Designing a nanobody against a PqqD family protein

The target is a PqqD family protein from a Xanthomonadales bacterium: MYQINPKVLKTPVEDGKILLLEPKTGMYYELDETSCHIFQLLSQGETSESIVQKLVENYDVSNHQAEEDYQLFLQQLIEKNIVFEG

The starting nanobody, numbered sequentially along its chain, is: QVQLVESGGGLVQAGGSLRLSCAASGRTSSVEVMGWFRQAQGKEREFVATIILSNGRTYYTNSVKGRFTISRDDATNTVYLQMNSLKPEDTAIYYCAAWNIVTLRVGKKGKSLNYWGQGTQVTVSS

A model of the two together, with the target as the first chain:
């Protein structure tokens, strides 16, 4: 299961986007609308399988493409200390 | 490609004030955020304050809220940290830093750039 790093600071910005600050590194990240949706699902405790299924249901993408895109995004979140496996 | 130079550190008694400056030079067009971190002896570097250059939005760590103010000079790429009501616990090396904002998108990797100054010592005596 993946969890949001509670030390990451979040600020809503325009158009449904979120600005994140990872305070250990000082890096800022901006989540676009789709990325915010995935981030919210992770914060709610959704599994990777469930998140991929919701991407397929809410967007015009194949299951294979949703899985690949999600895994790349998740890897970035882990590498940037925004989420962790817990 | 970006050089950051801090100044204004020193020794001050508890309750006193200092103002730190950070001048940015070089290829600053990619810099979107500037801010301050500090590292006390034997501890991890910690976030103090940031300012987003495009809109002036600021964020502070809880231990300095109400005492420290980050600001910038629009004309000179200089950021300041006004530190009031200083406590011995504020003793640290203070680092200026500058970043881009990395957009995280599904299906694409973002690129990050960050720059750090050499640091300036702040010592608050009791």

All structures and binding effects described here come from computation, not experiment.

Trial 1 replaces V with A at position 102, in the binder's CDR3 loop, and predicted binding is essentially unchanged. Alanine still packs on target Y29 and keeps the backbone hydrogen bond with target E30, though the one with Y28 is lost. Binder V106 gains contact with target S35, which may compensate. The starting design remains the running best.

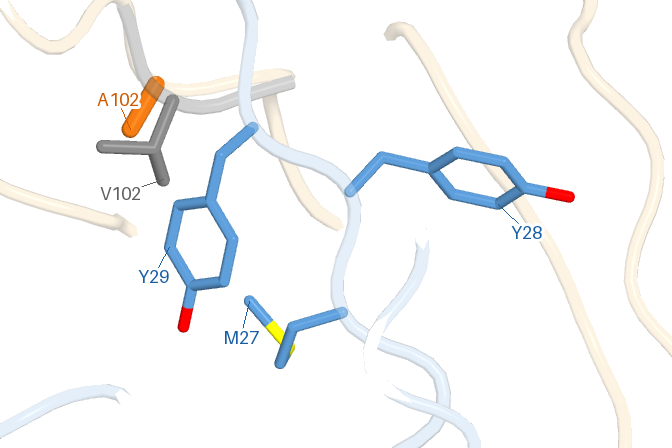
V to A at position 102 near target M27, Y28 and Y29, with the old side chain gray, the new one orange and target residues blue. In every panel, a dashed line is a polar contact in that particular model; the text follows the consensus of the predictions, so the two can differ.

Trial 2 combines L to T at position 104, G to L at 107 and G to A at 110, all in CDR3, for a large predicted loss. The variant cannot be placed reliably on the target. L104 ordinarily packs against target Y29, L31 and K80, which a smaller, polar threonine may do poorly, but the glycine replacements could also be responsible.

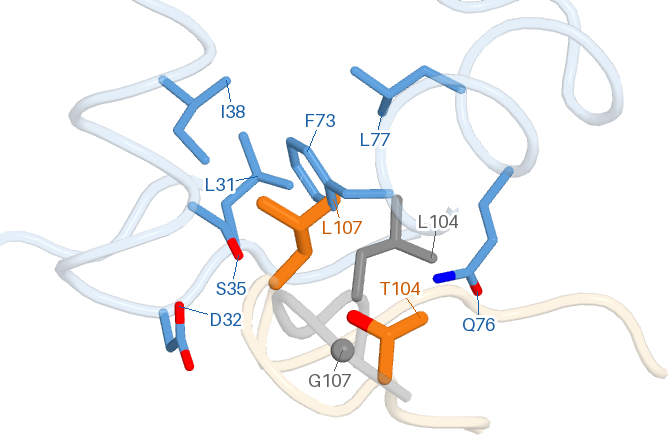
L to T at position 104 and G to L at 107, overlaid on the earlier pose near target L31, S35 and F73.

Trial 3 makes I to V at position 52 in CDR2, with G to Q at 107 and S to N at 112 in CDR3. The calculation strongly disfavors the set and finds no dependable binding arrangement. Beforehand, I52 only grazes target L19 and Y28, G107 grazes D69 and L72, and S112 rests on M27. These modest contacts do not explain the loss.

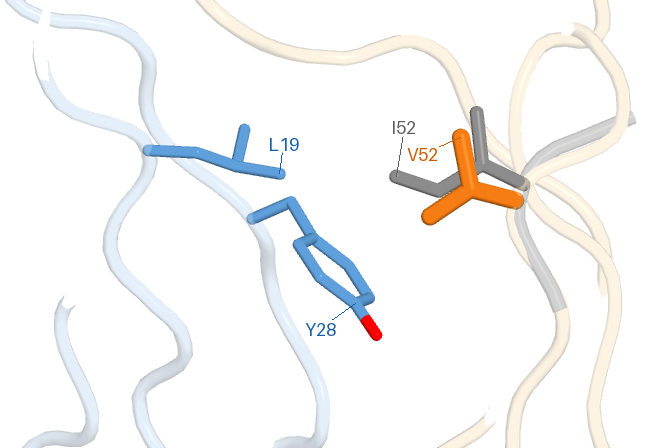
I to V at position 52 near target L19 and Y28.

Trial 4, T to G at position 50 in CDR2, is expected to hurt. Threonine both hydrogen-bonds to target Y28 and packs against it, whereas glycine hardly reaches it. A small side chain offering both a hydroxyl and a methyl group seems well matched to this tyrosine.

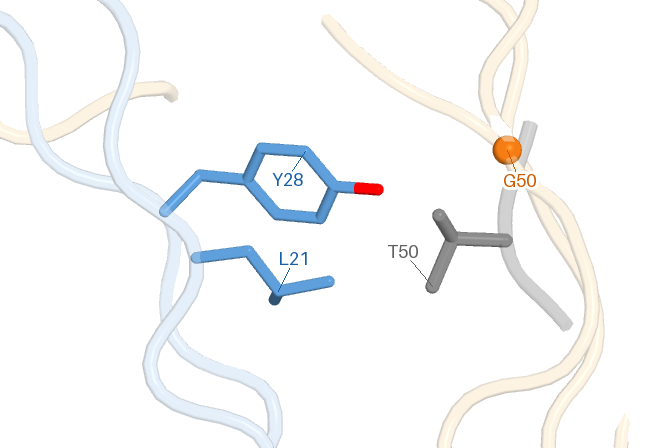
T to G at position 50 near target L21 and Y28.

Trial 5, V to I at position 102, is expected to enhance affinity. Isoleucine retains the backbone bonds with target Y28 and E30 and the packing on Y29, while neighboring binder I101 loses contact with E30. No new partner explains the gain, but the extra carbon may cover Y29 better while preserving the branched shape that suits a strand. This becomes the running best.

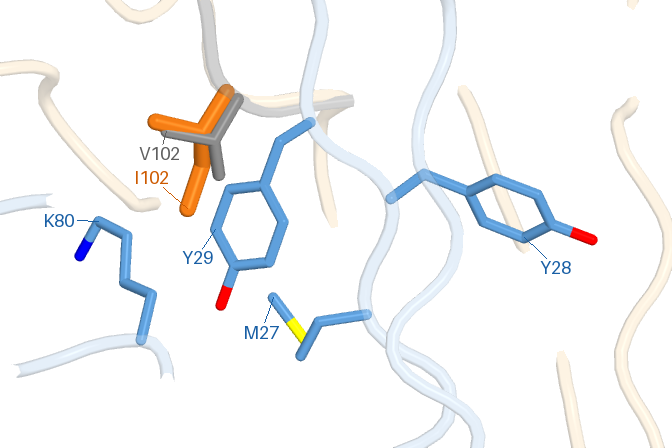
V to I at position 102 near target Y28, Y29 and K80.

Trial 6 brings together Y to I at position 59 in CDR2, I to V at 101 and I to T at 102, and is expected to hurt badly. No trustworthy complex emerges. In the running best, Y59 lies on target L9 and L21, I101 on L19, Y28 and Y29, and I102 on Y29. Each replacement shrinks a packing side chain, so their effects may add up.

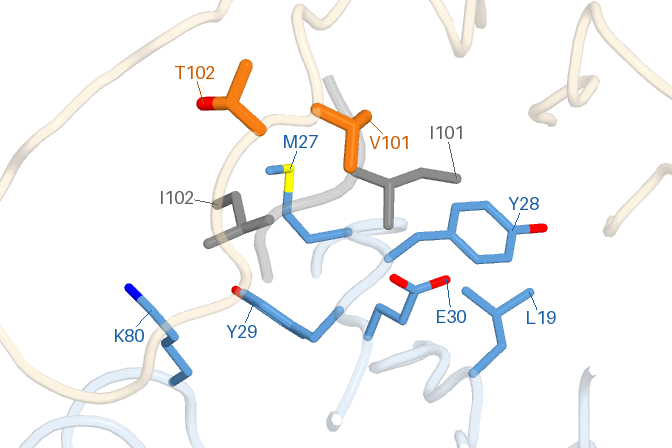
I to V at position 101 and I to T at 102, overlaid on the earlier pose near target L19, Y28 and Y29.

Trial 7 makes E to D at position 32 in CDR1, with W to Y at 99 and V to P at 106 in CDR3, giving a large predicted gain. Neither acid at binder position 32 contacts the target steadily. Y99 keeps tryptophan's packing on target M27 and hydrogen-bonds to the backbone of G26. P106 gives up valine's contacts with target T34 and S35 but still packs on I38, D69 and F73.

Although some peripheral contacts fade, binder I101 regains target E30, L104 reaches Q76, and G107 forms a backbone bond with D69. Proline may hold the loop in a helpful shape, but this trial cannot apportion credit. All three replacements enter the running best.

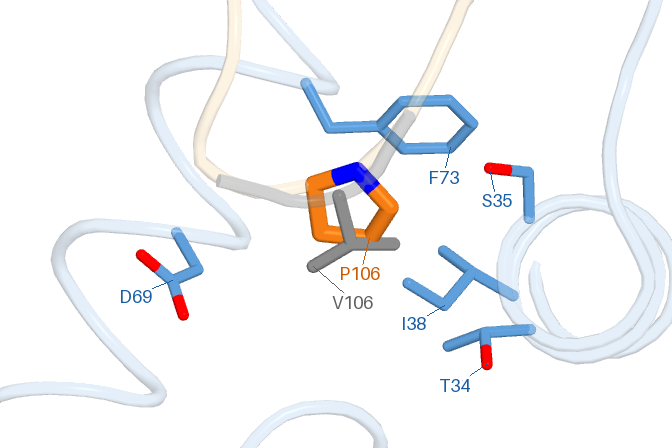
V to P at position 106 near target I38, D69 and F73.

Trial 8, R to V at position 57 in CDR2, has no appreciable predicted effect. Arginine only brushes target T11 here, and valine has no steady partner, so there seems little to lose. The running best keeps R57.

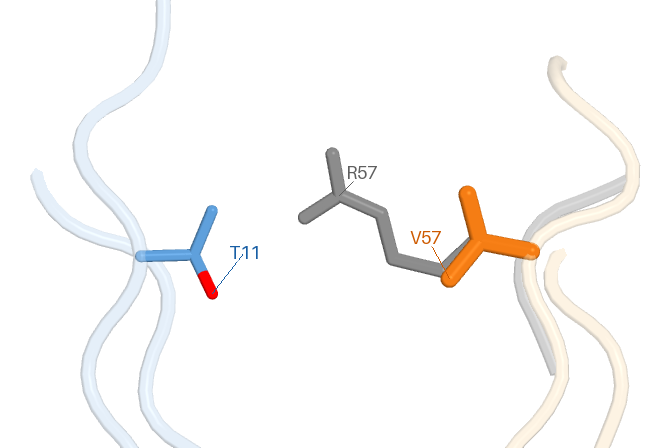
R to V at position 57 near target T11.

Trial 9, P to G at position 106, is predicted to destabilize the complex. Proline's packing on target I38, D69 and F73 gives way to glancing contacts. Binder G107 and G110 lose their backbone bonds to target D69 and Q76, respectively, and gains elsewhere, including a bond from binder R105 to Q76, evidently fall short. Glycine probably leaves the site underfilled and the loop looser.

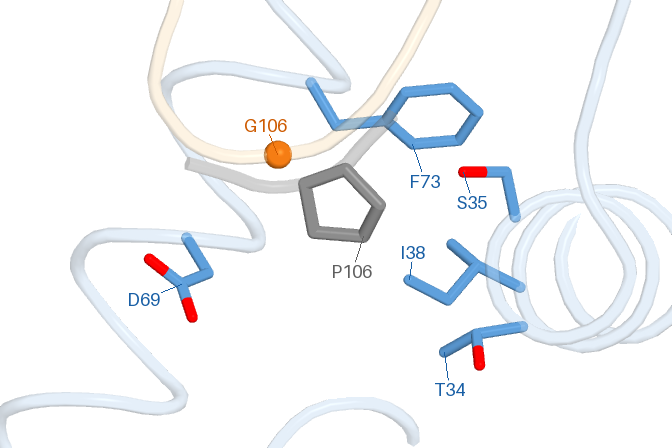
P to G at position 106 near target S35, I38, D69 and F73.

Trial 10, I to L at position 101, is expected to reduce affinity sharply. Leucine still touches target L19 and Y28 but loses Y29 and E30, and binder I102 loses its backbone bond with Y28. These side chains are isomers, so shape is the likely cause: isoleucine branches next to the backbone, which favors the extended conformation needed to pair with a target strand.

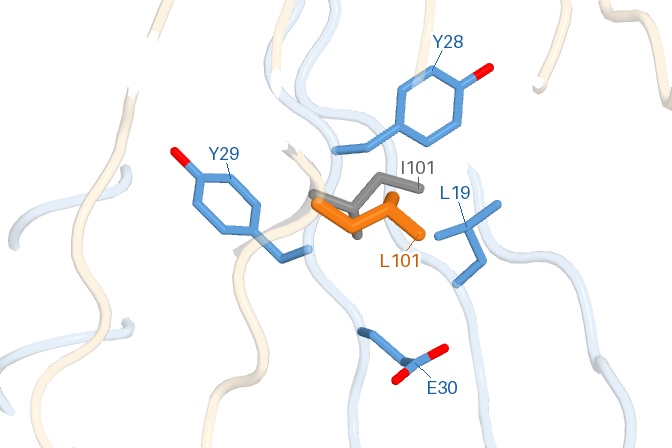
I to L at position 101 near target L19, Y28, Y29 and E30.

Trial 11, S to E at position 112, is favored by the calculation. Serine has no steady partner in the running best, while the longer, negatively charged glutamate forms a salt bridge with target K80. That apparently outweighs the loss of binder G110's backbone bond to target Q76. E112 joins the running best.

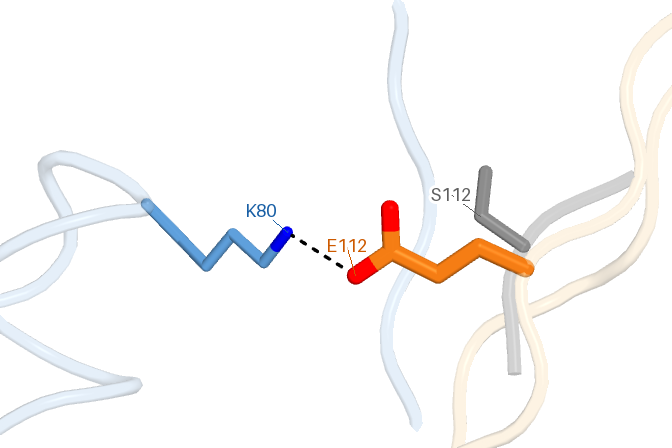
S to E at position 112 near target K80.

Trial 12 combines I to Y at position 102, L to N at 104 and R to L at 105, and is strongly disfavored by the calculation. The variant's placement is uncertain. R105 makes only faint contacts beforehand, but L104 nestles among target Y29, L31, F73 and Q76, a largely nonpolar site that may suit asparagine poorly. Tyrosine could also crowd the strand pairing at 102, and these possibilities cannot be separated.

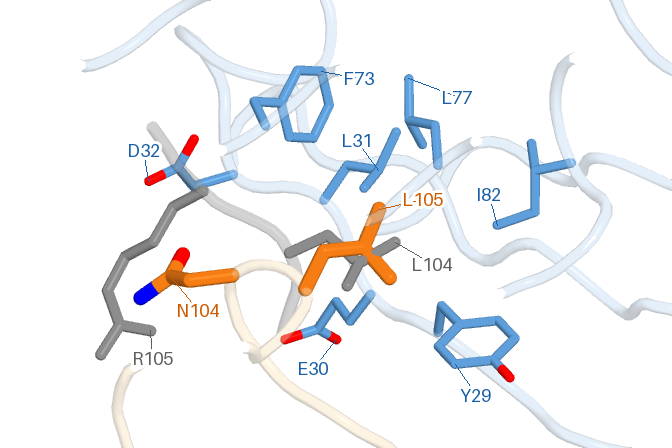
L to N at position 104 and R to L at 105 near target Y29, L31, D32 and F73.

Trial 13, G to M at position 107, produces a large predicted loss. Methionine packs on target D69, but glycine's backbone bond with that residue disappears, as does binder K108's backbone bond to target Q76. Having no side chain probably lets the loop turn and lie close to the target helix.

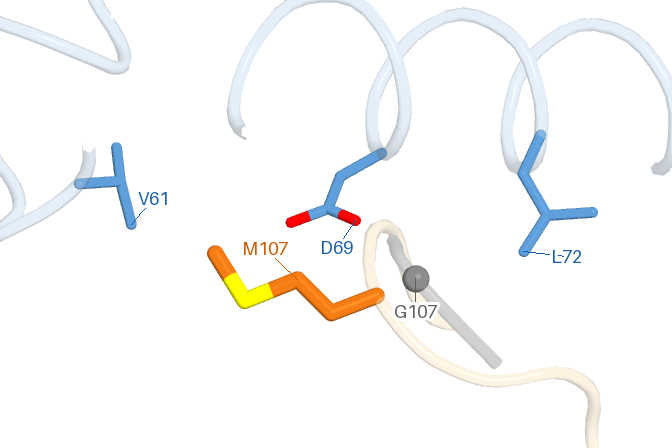
G to M at position 107 near target V61, D69 and L72.

Trial 14, P to A at position 106, is expected to hurt. Alanine gains a backbone bond to target S35 and still packs on D69, but loses I38 and F73. Together with the glycine result, this suggests that proline's ring contributes through nonpolar packing, rigidity or both.

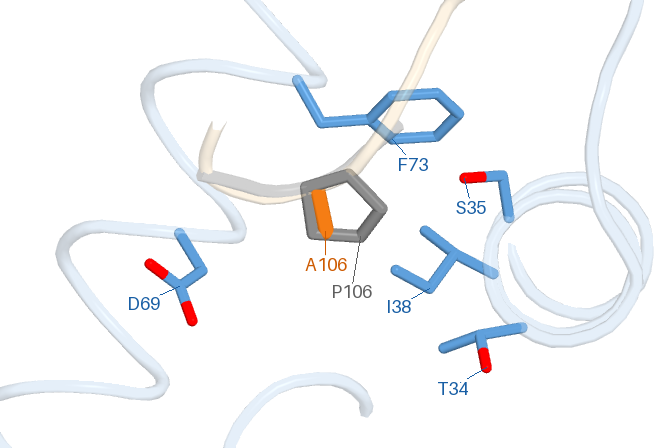
P to A at position 106 near target S35, I38, D69 and F73.

Trial 15 makes N to I at position 100, I to L at 101 and G to Y at 110, and is predicted to destabilize the complex greatly. Neither I100 nor Y110 finds substantial contact. L101 again loses target Y29 and E30, and binder I102 again loses its bond with Y28. Binder T103 picks up target E30 and D32, but P106 slips off F73. Given trial 10, leucine alone could account for much of the loss.

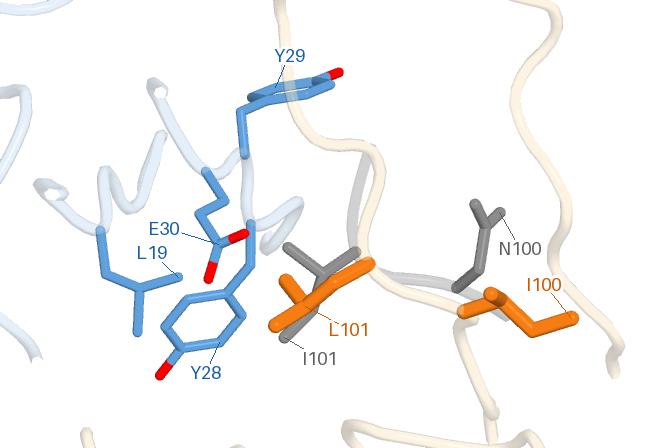
I to L at position 101 and N to I at 100 near target L19, Y28, Y29 and E30.

Trial 16, I to Q at position 102, is expected to reduce affinity. Glutamine preserves the backbone bonds with target Y28 and E30 and the packing on Y29. However, binder E112 loses its salt bridge with target K80, even as binder R105 gains one with target D32. Since alanine and valine perform alike here and isoleucine does better, the position seems to prefer a nonpolar side chain.

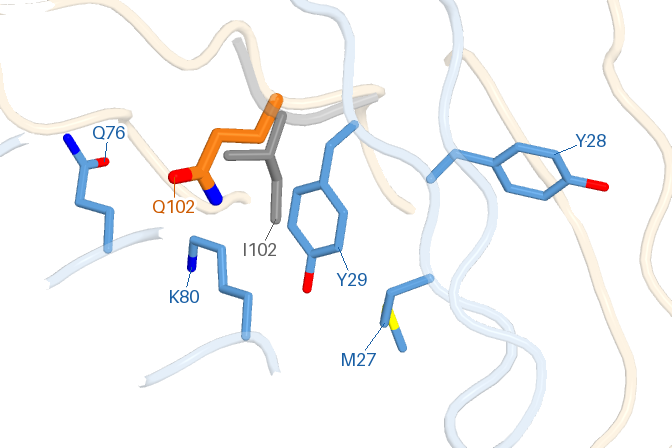
I to Q at position 102 near target Y28, Y29 and K80.

Trial 17, S to D at position 29 in CDR1, is neutral in the calculation. Neither side chain holds a contact with the target, so the added charge probably faces solvent. Binder F47 gains a contact with target T25 without evident benefit, and the running best stands.

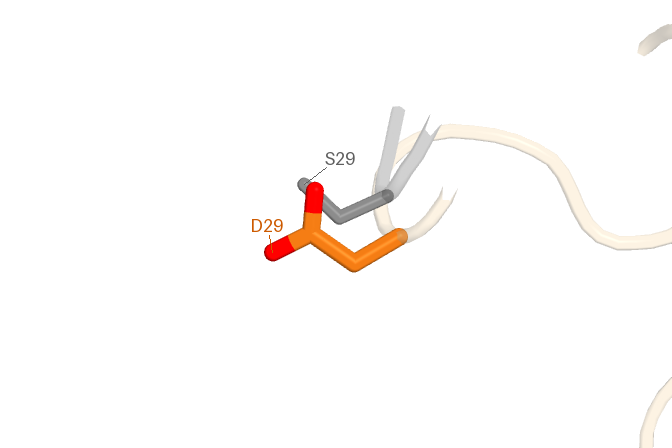
S to D at position 29, with no target residue near enough to draw.

Trial 18 combines V to L at position 33 in CDR1, P to E at 106 and K to M at 109, for a steep predicted loss. No reliable bound structure results. In the running best, V33 packs on target Y28 and K109 on L72. Glutamate at 106 would bring a negative charge near target D69 and the nonpolar I38 and F73, a plausible problem that this trial does not isolate.

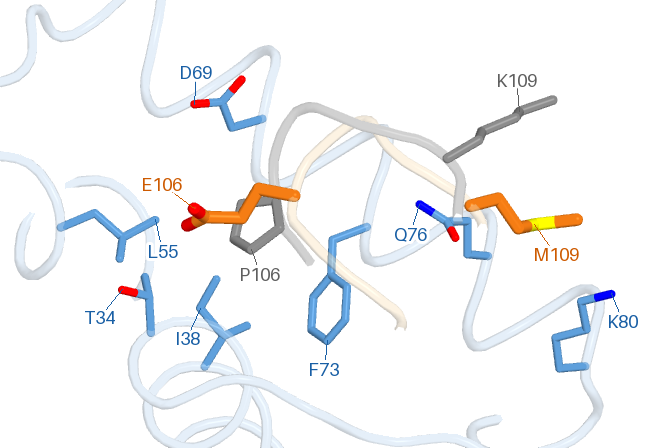
P to E at position 106 and K to M at 109 near target I38, D69, F73 and Q76.

Trial 19 makes T to S at position 50, R to Y at 57 and Y to R at 99, and is expected to hurt substantially. S50 keeps the hydrogen bond to target Y28 but loses the packing. Y57 lacks the bond that arginine makes to target T11 in the current running best. R99 still touches target M27, but its hydrogen bond shifts from the backbone of G26 to that of T25. Any of these could contribute.

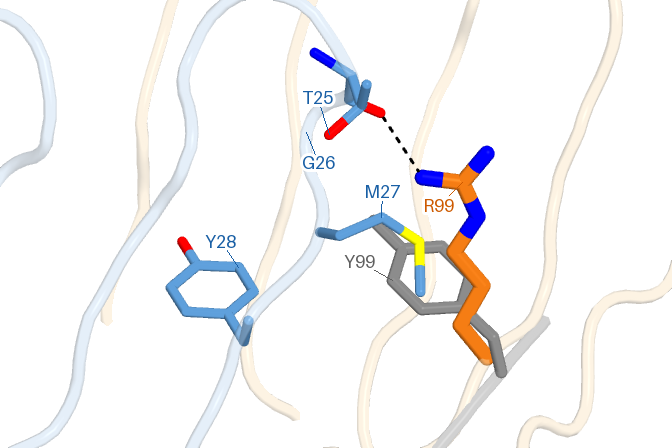
Y to R at position 99 near target T25, G26, M27 and Y28.

The best design overall is the one from trial 11, with a confidently modelled interface and a large predicted gain over the start. It carries E to D at position 32, W to Y at 99, V to I at 102, V to P at 106 and S to E at 112.

Its sequence is: QVQLVESGGGLVQAGGSLRLSCAASGRTSSVDVMGWFRQAQGKEREFVATIILSNGRTYYTNSVKGRFTISRDDATNTVYLQMNSLKPEDTAIYYCAAYNIITLRPGKKGKELNYWGQGTQVTVSS

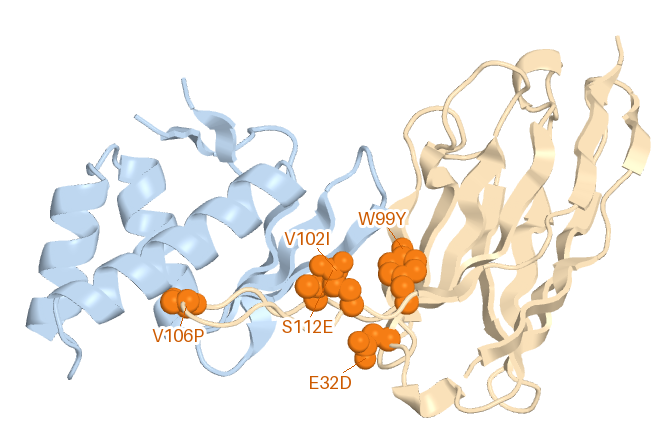
The final complex, with the target pale blue, the binder pale orange and side chains that differ from the start as orange spheres.

The predictions favor a binder whose CDR3 pairs with the target strand at Y28 to E30, then lies against the neighboring helices. Along the strand, they favor isoleucine at binder positions 101 and 102. Target Y28 is also met by binder V33, I52, Y59 and T50, the last supplying both packing and a hydrogen bond. Y99 bonds to the backbone of target G26 and L104 fills the site by Y29, L31 and F73, though neither position was varied alone. Along the helices, the calculation prefers proline at 106 against target I38 and F73, glycine at 107 beside D69, and glutamate at 112 opposite K80.

The replacements to avoid, by these predictions, are leucine at 101, glutamine at 102, glycine at 50, glycine or alanine at 106, and a bulky side chain such as methionine at 107. Binder positions 29 and 57 appear more forgiving, each tolerating the replacement tried there alone.